# Substitutions in a minibinder against a GIY-YIG domain-containing protein

The target is a GIY-YIG domain-containing protein from Candidatus Peregrinibacteria.

Target sequence, possibly a single domain: MLLRKSSCVSIKIAEMTDKKASIQGIYFIRNAKTGEMYVGSAKNIQKRLSAHIIDLVSGTHINPLLQESWEKFGPTSFAFGILEIVHAIEELSDKEISWIVKLDAVNNGFNVKSNQHKFRTHIKINPDTHWELEELELGSMNSTLANLLKYYRKHH

Starting binder sequence: DKKFKKILRKQLSKIFSEFNFDLSDEEIDELAKKIVKKAKKKIGGNKKKTKKLVKKILKAFRHFLKNFEYYGSSLFELLEEEEEEEEE

Co-folded model of the target and the binder:
């Protein structure tokens, strides 16, 4: 089976954090029979995953693909866990998007593709280019790139 | 009712403690309330069926806390390794 290797790594959560502290980061829900995944982020992963469990067992999960898979394959086919612990709250959204792309969780999983205004990716640019873009004073990096693309399309 | 909810809180506390997940009394209470509310909404008014659904939820918590996983970047590396082996 394609994902035999991915199912053999598990560690206890206690080794990674203080037992009293909430875990902030990127989590997954995986159907081990199909390899399909749902990727999400949370300030408190334990609380977020608990809510998912309640909704799935109750048959009331808002994600219809995930709920349908859960009912078809049963709870014992699913695994829950952590992809990455993220200490800086401002990095949660970007890291979640990065994992969704890496794991193809929209096309071959349970994540819903956001519309174009909500879709995000990551690009690496050198510091000089980053500084030059900031000097344009067009707002956020997303806003700056959007305005530059608008200008290009208008003149080409 | 009060008796059922008290038993549910005790069971939740036991399950999470057994697997080294530390939840406060407030977090346990909030979780118990959510479980009962969700089960009542799904089942309607049948008290016996509602309790069965609550027990099913507790069984699921035990299962997933026992088998909780962490892959980190290892899962990504395994998927990349697989692509390289099977591509022409």
């Amino acid at each position: 089976m394609l994902l035999r290797k991915s199912s053999c790594v598990s560690i206890k959560i206690a080794e990674m954090t203080d037992k009293k502290a909430s875990i902030q980061g990127i989590y997954f829900i995986r159907n081990a029979k199909t390899g399909e995944m749902y990727v999400g982020s949370a300030k408190n992963i334990q609380k977020r995953l608990s809510a998912h469990i309640i909704d799935l067992v109750s048959g009331t999960h808002i994600n219809p693909l995930l709920q349908e898979s859960w009912e078809k394959f049963g709870p014992t086919s699913f695994a829950f866990g952590i992809l990455e612990i993220v200490h800086a709250i401002e990095e949660l959204s970007d890291k979640e998007i990065s994992w969704i792309v890496k794991l193809d969780a929209v096309n071959n999983g349970f994540n819903v593709k956001s519309n174009q205004h909500k879709f995000r990716t990551h690009i690496k640019i050198n510091p000089d280019t980053h500084w030059e873009l900031e000097e344009l004073e067009l707002g956020s990096m997303n806003s700056t790139l959007a305005n530059l693309l608008k200008y290009y399309r208008k003149h080409h | 009712d009060k008796k059922f909810k008290k038993i549910l809180r005790k069971q939740l506390s036991k399950i999470f403690s057994e697997f080294n997940f530390d939840l406060s009394d407030e977090e346990i209470d909030e979780l118990a309330k959510k479980i009962v509310k969700k089960a009542k909404k799904k089942i309607g008014g049948n008290k016996k069926k509602t309790k069965k659904l609550v027990k099913k939820i507790l069984k699921a918590f035990r299962h997933f806390l026992k088998n909780f996983e962490y892959y980190g970047s290892s899962l990504f590396e395994l998927l990349e390794e697989e692509e390289e082996e099977e591509e022409e």

All structures and binding outcomes here are computed predictions, not measurements.

## F19Y

What happens when F19, in the binder's first helix, gains a hydroxyl group?

Result: Predicted binding is stronger, and this variant replaces the starting design as the baseline. Neither F19 nor Y19 keeps a consistent contact with the target, so the contacts do not explain the gain.

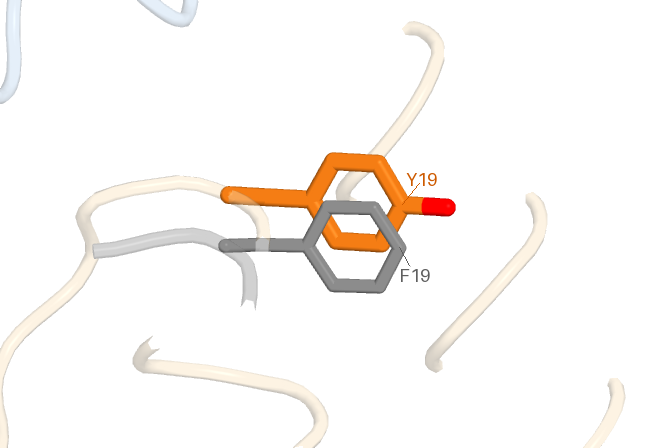
F19Y is shown with the old side chain gray and the new one orange; target residues, blue in close-ups, are too distant to appear here. Here and below, any dashes link polar atoms that lie close in one sampled model; the description keeps to bonds found in a majority of the models.

## G72M

How does methionine fare in place of the binder's loop residue G72?

Result: The predicted loss is large, and G72 stays. Glycine lightly touches target I82, L83 and W99, whereas methionine brushes only I82. The binder shifts, and its K38 loses a hydrogen bond to target T60. This loop may need glycine's small size or backbone freedom.

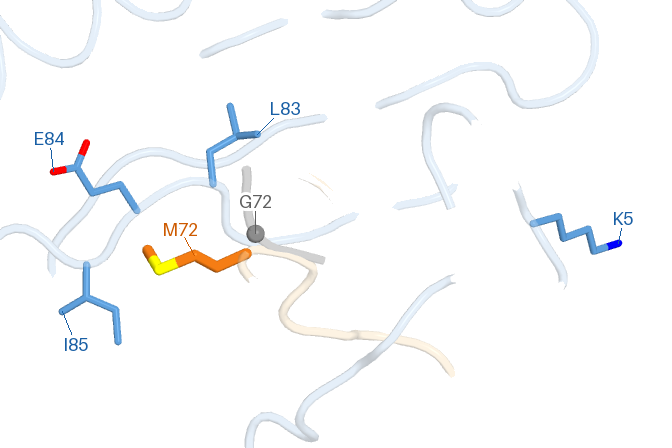
G72M with target K5, L83, E84 and I85.

## L31I

Does moving the side-chain branch matter at binder position 31, in the second helix?

Result: Predicted binding is about the same, so L31 stays. Leucine grazes target S50 and I54, while isoleucine rests against S50. Contacts appear elsewhere, including a salt bridge from binder K34 to target D55, without a clear benefit.

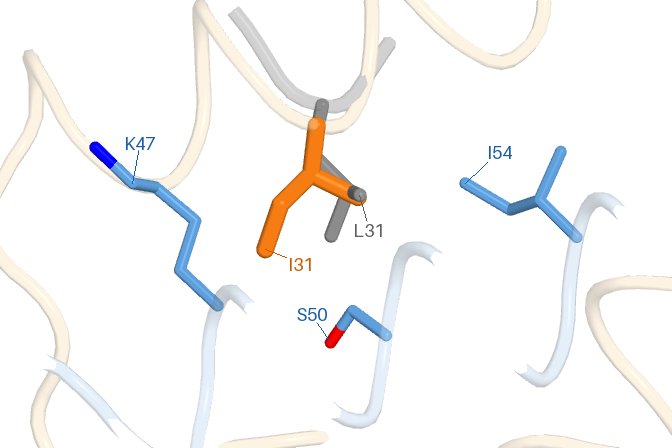
L31I with target K47, S50 and I54.

## I57M

What follows when I57, in the binder's third helix, becomes methionine?

Result: The substitution is predicted to weaken binding and is dropped. Both side chains lie against target I54 and V57. Binder F64 loses contact with target P75, while binder F21 gains one with target I13. The more rigid, branched isoleucine may fit this hydrophobic patch better.

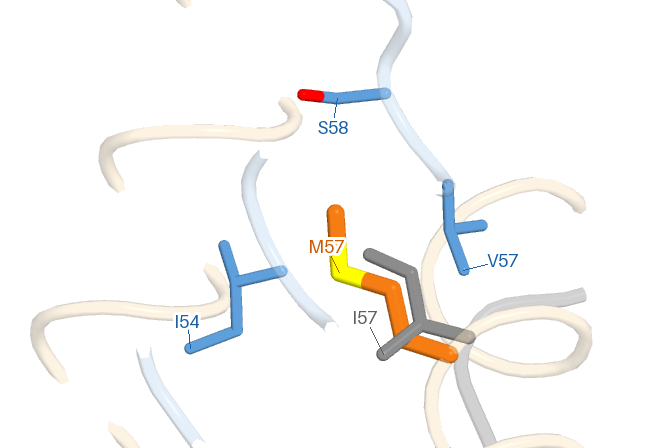
I57M with target I54, V57 and S58.

## E27D

What does shortening the acidic side chain at position 27, in the binder's second helix, do?

Result: It brings a predicted gain, and D27 joins the baseline. E27 only skims target N44. D27 hydrogen-bonds to N44 and lies against target K47, forming a salt bridge. The shorter chain probably places its carboxylate better for both partners. Among other changes, binder L23 also meets K47, and binder K34 forms a salt bridge with target D55.

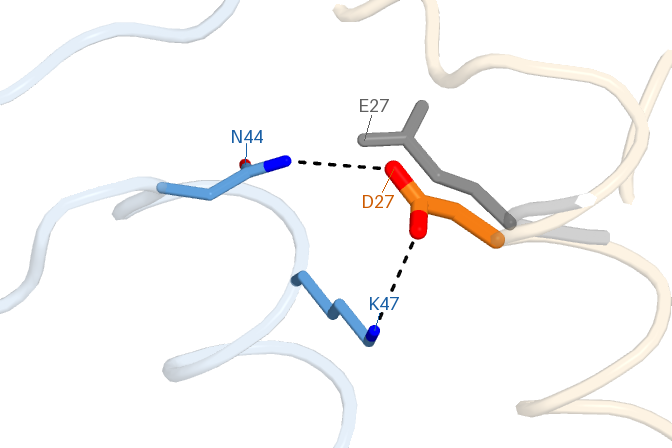
E27D with target N44 and K47.

## L23F and D27E

How does the binder respond to phenylalanine at loop position 23 together with a return to glutamate at 27?

Result: Predicted binding is weaker, and the baseline stands. L23 contacts target Q46 and K47, but F23 keeps only Q46. E27 gives up the hydrogen bond to target N44 and the salt bridge with K47. Given the E27D variant, the reversal probably contributes; the effect of F23 alone is unknown.

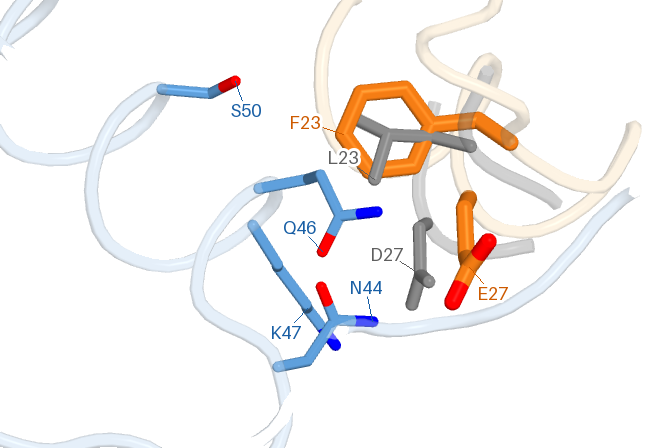
L23F and D27E with target N44, Q46, K47 and S50.

## L23M and F68M

What if two binder loop residues, L23 and F68, both become methionine?

Result: The pair is predicted to strengthen binding, and both enter the baseline. M23 keeps leucine's contacts with target Q46 and K47. M68 retains target F80 and G81 but exchanges I82 for L49, and the binder repositions. Flexible side chains may settle more easily here, though neither substitution can be credited separately.

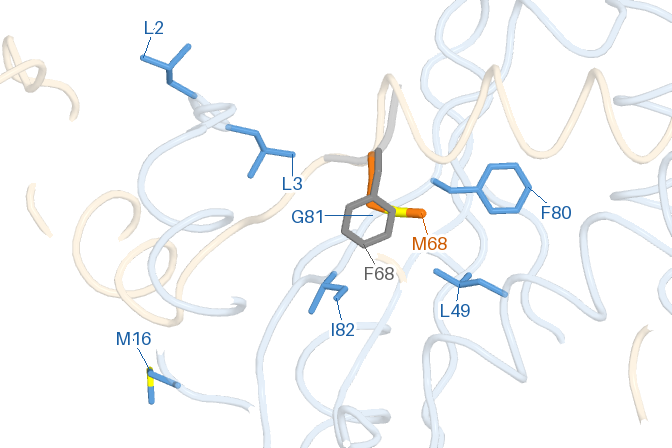
F68M with target L2, L3, M16, L49, F80, G81 and I82.

## F61N

What is the effect of replacing aromatic F61, in the binder's third helix, with polar asparagine?

Result: Predicted binding is essentially unchanged, and F61 stays. Its ring covers target S50, I53 and I54; N61 keeps only S50, adding a hydrogen bond to it. As the binder shifts, its Y19 and N20 gain hydrogen bonds to target K20, while its F64 leaves target W70 and P75. The new bonds may offset the lost packing.

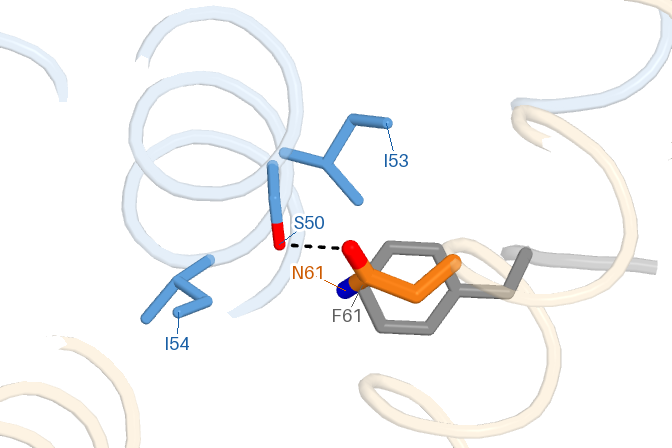
F61N with target S50, I53 and I54.

## D22P and A60V

How does proline at binder loop position 22 combine with valine at 60, in the third helix?

Result: The variant shows a predicted loss and is set aside. D22 grazes target K19, K20, A21 and Q46, whereas P22 makes a backbone hydrogen bond to Q46. A60 skims target I53 and V57; V60 presses against both, plus W70 and P75. Binder I57, however, loses target I54. Loop strain or crowding might outweigh the added contacts, but the cause is unresolved.

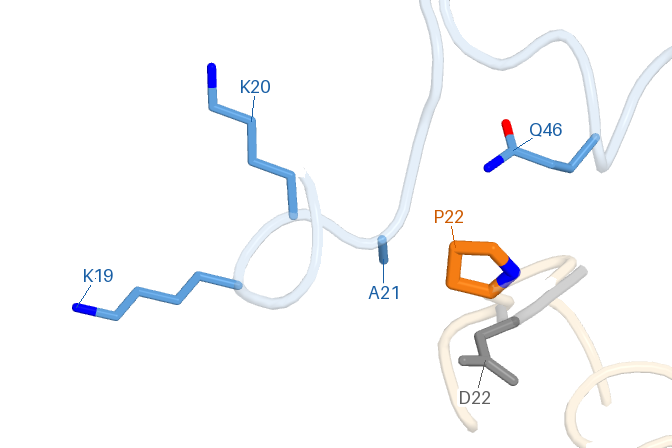
D22P with target K19, K20, A21 and Q46.

## K41R

Does exchanging lysine for arginine at position 41, in the binder's second helix, make a difference?

Result: Predicted binding holds level, and K41 remains. Neither residue engages the target consistently, and the positive charge is preserved.

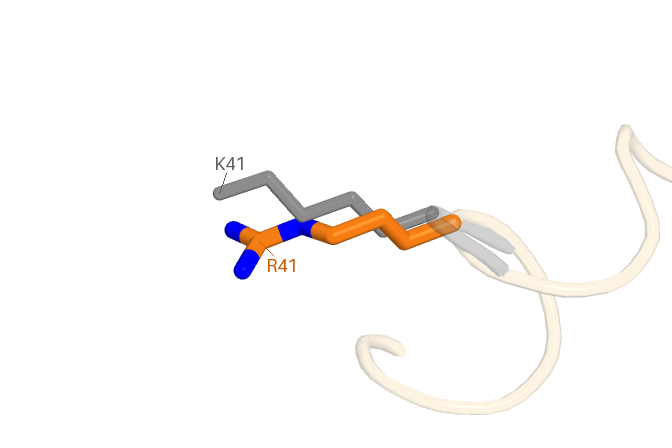
K41R, with no target residue near enough to be drawn.

## A60G and E69Q

What happens when binder A60 loses its methyl group and E69, in the binder's strand, loses its charge?

Result: Together they are predicted to weaken binding, so neither is kept. E69 forms a salt bridge with target R30, contacts K5 and F28, and pairs its backbone with F80 and I82. In the shifted complex, Q69 holds none of these. G60 still brushes target I53 but no longer V57. Lost strand pairing is a plausible cause, although glycine may also destabilize the helix.

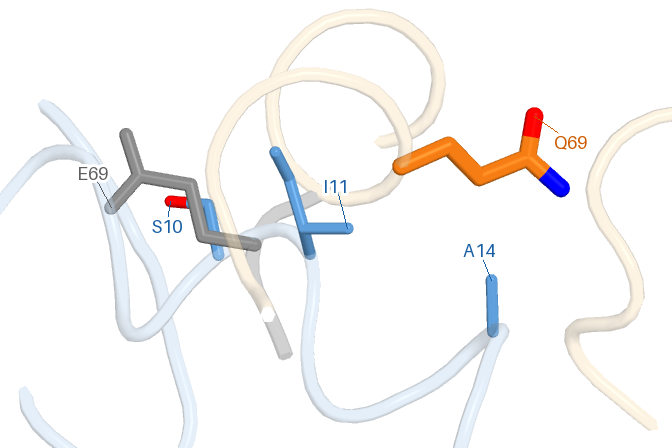
E69Q, with the old binder laid onto the new pose, beside target S10, I11 and A14.

## S73E

How does a negative charge fare at position 73, in the binder's fourth helix?

Result: There is no clear predicted change, and S73 stays. Serine only grazes target L83 and E84, and glutamate finds no lasting partner. Binder G72 gains a backbone hydrogen bond with target L83, to no evident advantage.

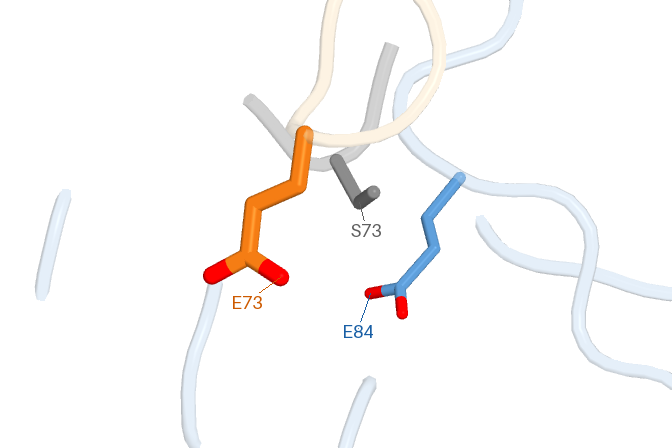
S73E with target E84.

## M68F and L78R

What comes of restoring phenylalanine at binder position 68 while placing arginine at 78, in the fourth helix?

Result: Predicted binding is weaker, and the baseline keeps M68 and L78. F68 adds target I13 and I82 to methionine's contacts, while position 78 trades a faint contact with target L2 for one with S6. The binder moves, separating its E69 from target F28 and its Y70 from target V9. The ring may disturb the adjoining strand, but R78 could also be responsible.

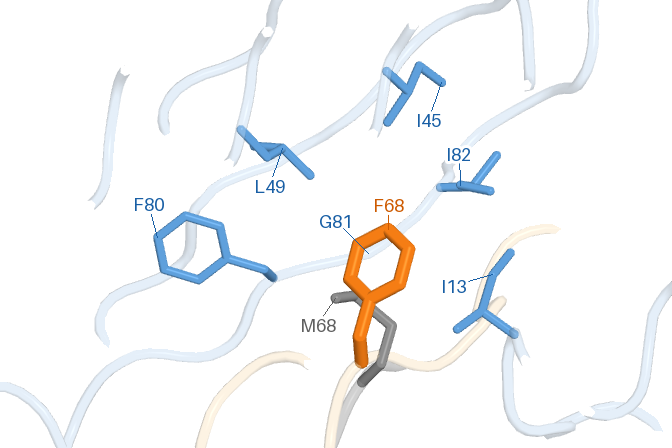
M68F with target I13, I45, L49, F80, G81 and I82.

## K38Q

What if K38, in the binder's second helix, becomes neutral glutamine?

Result: Predicted binding is comparable, so K38 is retained. Its salt bridge with target D55 becomes a hydrogen bond, and both side chains hydrogen-bond to target T60. Q38 also rests against T60, while binder K42 loses packing with target S58. A neutral hydrogen-bond donor appears sufficient here.

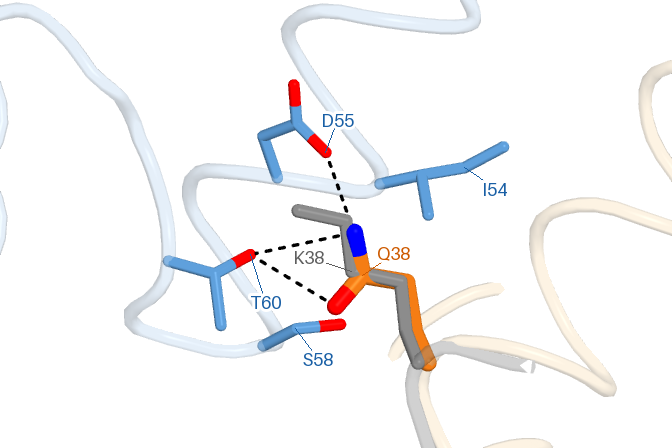
K38Q with target I54, D55, S58 and T60.

## F21E

How does glutamate compare with phenylalanine at binder loop position 21?

Result: It gives a predicted loss, and F21 stays. Both contact target Q46, and E21 adds a hydrogen bond to it. The binder shifts: its M68 gains contacts with target I13, but its M23 leaves Q46 and its Y70 leaves target V9. The ring may help seat the loop in a way a charged group cannot.

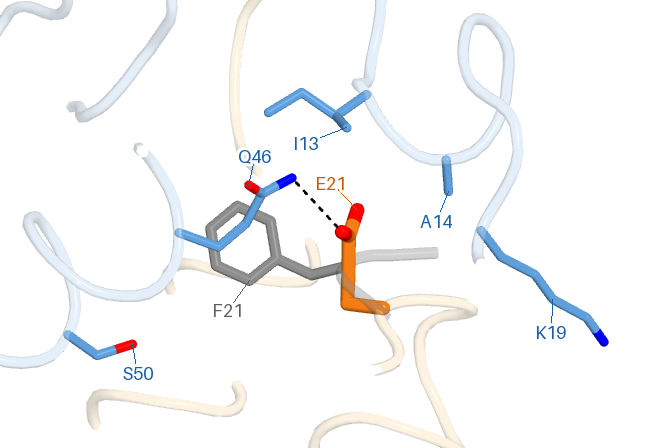
F21E with target I13, A14, K19, Q46 and S50.

## The final design and what the target favors

The best design carries F19Y, L23M, E27D and F68M. Its predicted binding is far stronger than the starting design's, and its interface is modelled with confidence.

Final binder sequence: DKKFKKILRKQLSKIFSEYNFDMSDEDIDELAKKIVKKAKKKIGGNKKKTKKLVKKILKAFRHFLKNMEYYGSSLFELLEEEEEEEEE

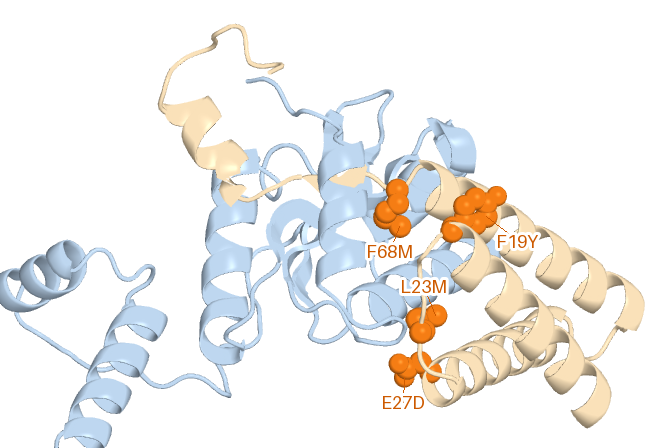
The final complex, with the target pale blue, the binder pale orange and side chains that differ from the start as orange spheres.

The predictions favor a hydrophobic binder face: L31, I35, I57 and F61 over the target helix bearing I53, I54 and V57, with F64 reaching target W70, F78 and F80. Beside it, binder E69 and Y71 pair with the target backbone at F80 and I82, and E69 forms a salt bridge with target R30. Several of these positions are never varied, so their role rests on modelled contacts alone.

Among polar contacts, the predictions favor a short acid at binder position 27, facing target N44 and K47. Lysine or glutamine serves at 38, facing target D55 and T60. Methionines at binder positions 23 and 68 are favored as a pair, and tyrosine at 19 for unclear reasons. L31I, K41R, F61N and S73E are tolerated.

Above all, the predictions argue against G72M, and they also disfavor I57M and F21E. The pairs L23F/D27E, D22P/A60V, A60G/E69Q and M68F/L78R are likewise predicted to weaken binding. Extra contacts at one position are no assurance of a predicted gain, particularly when neighboring contacts are lost.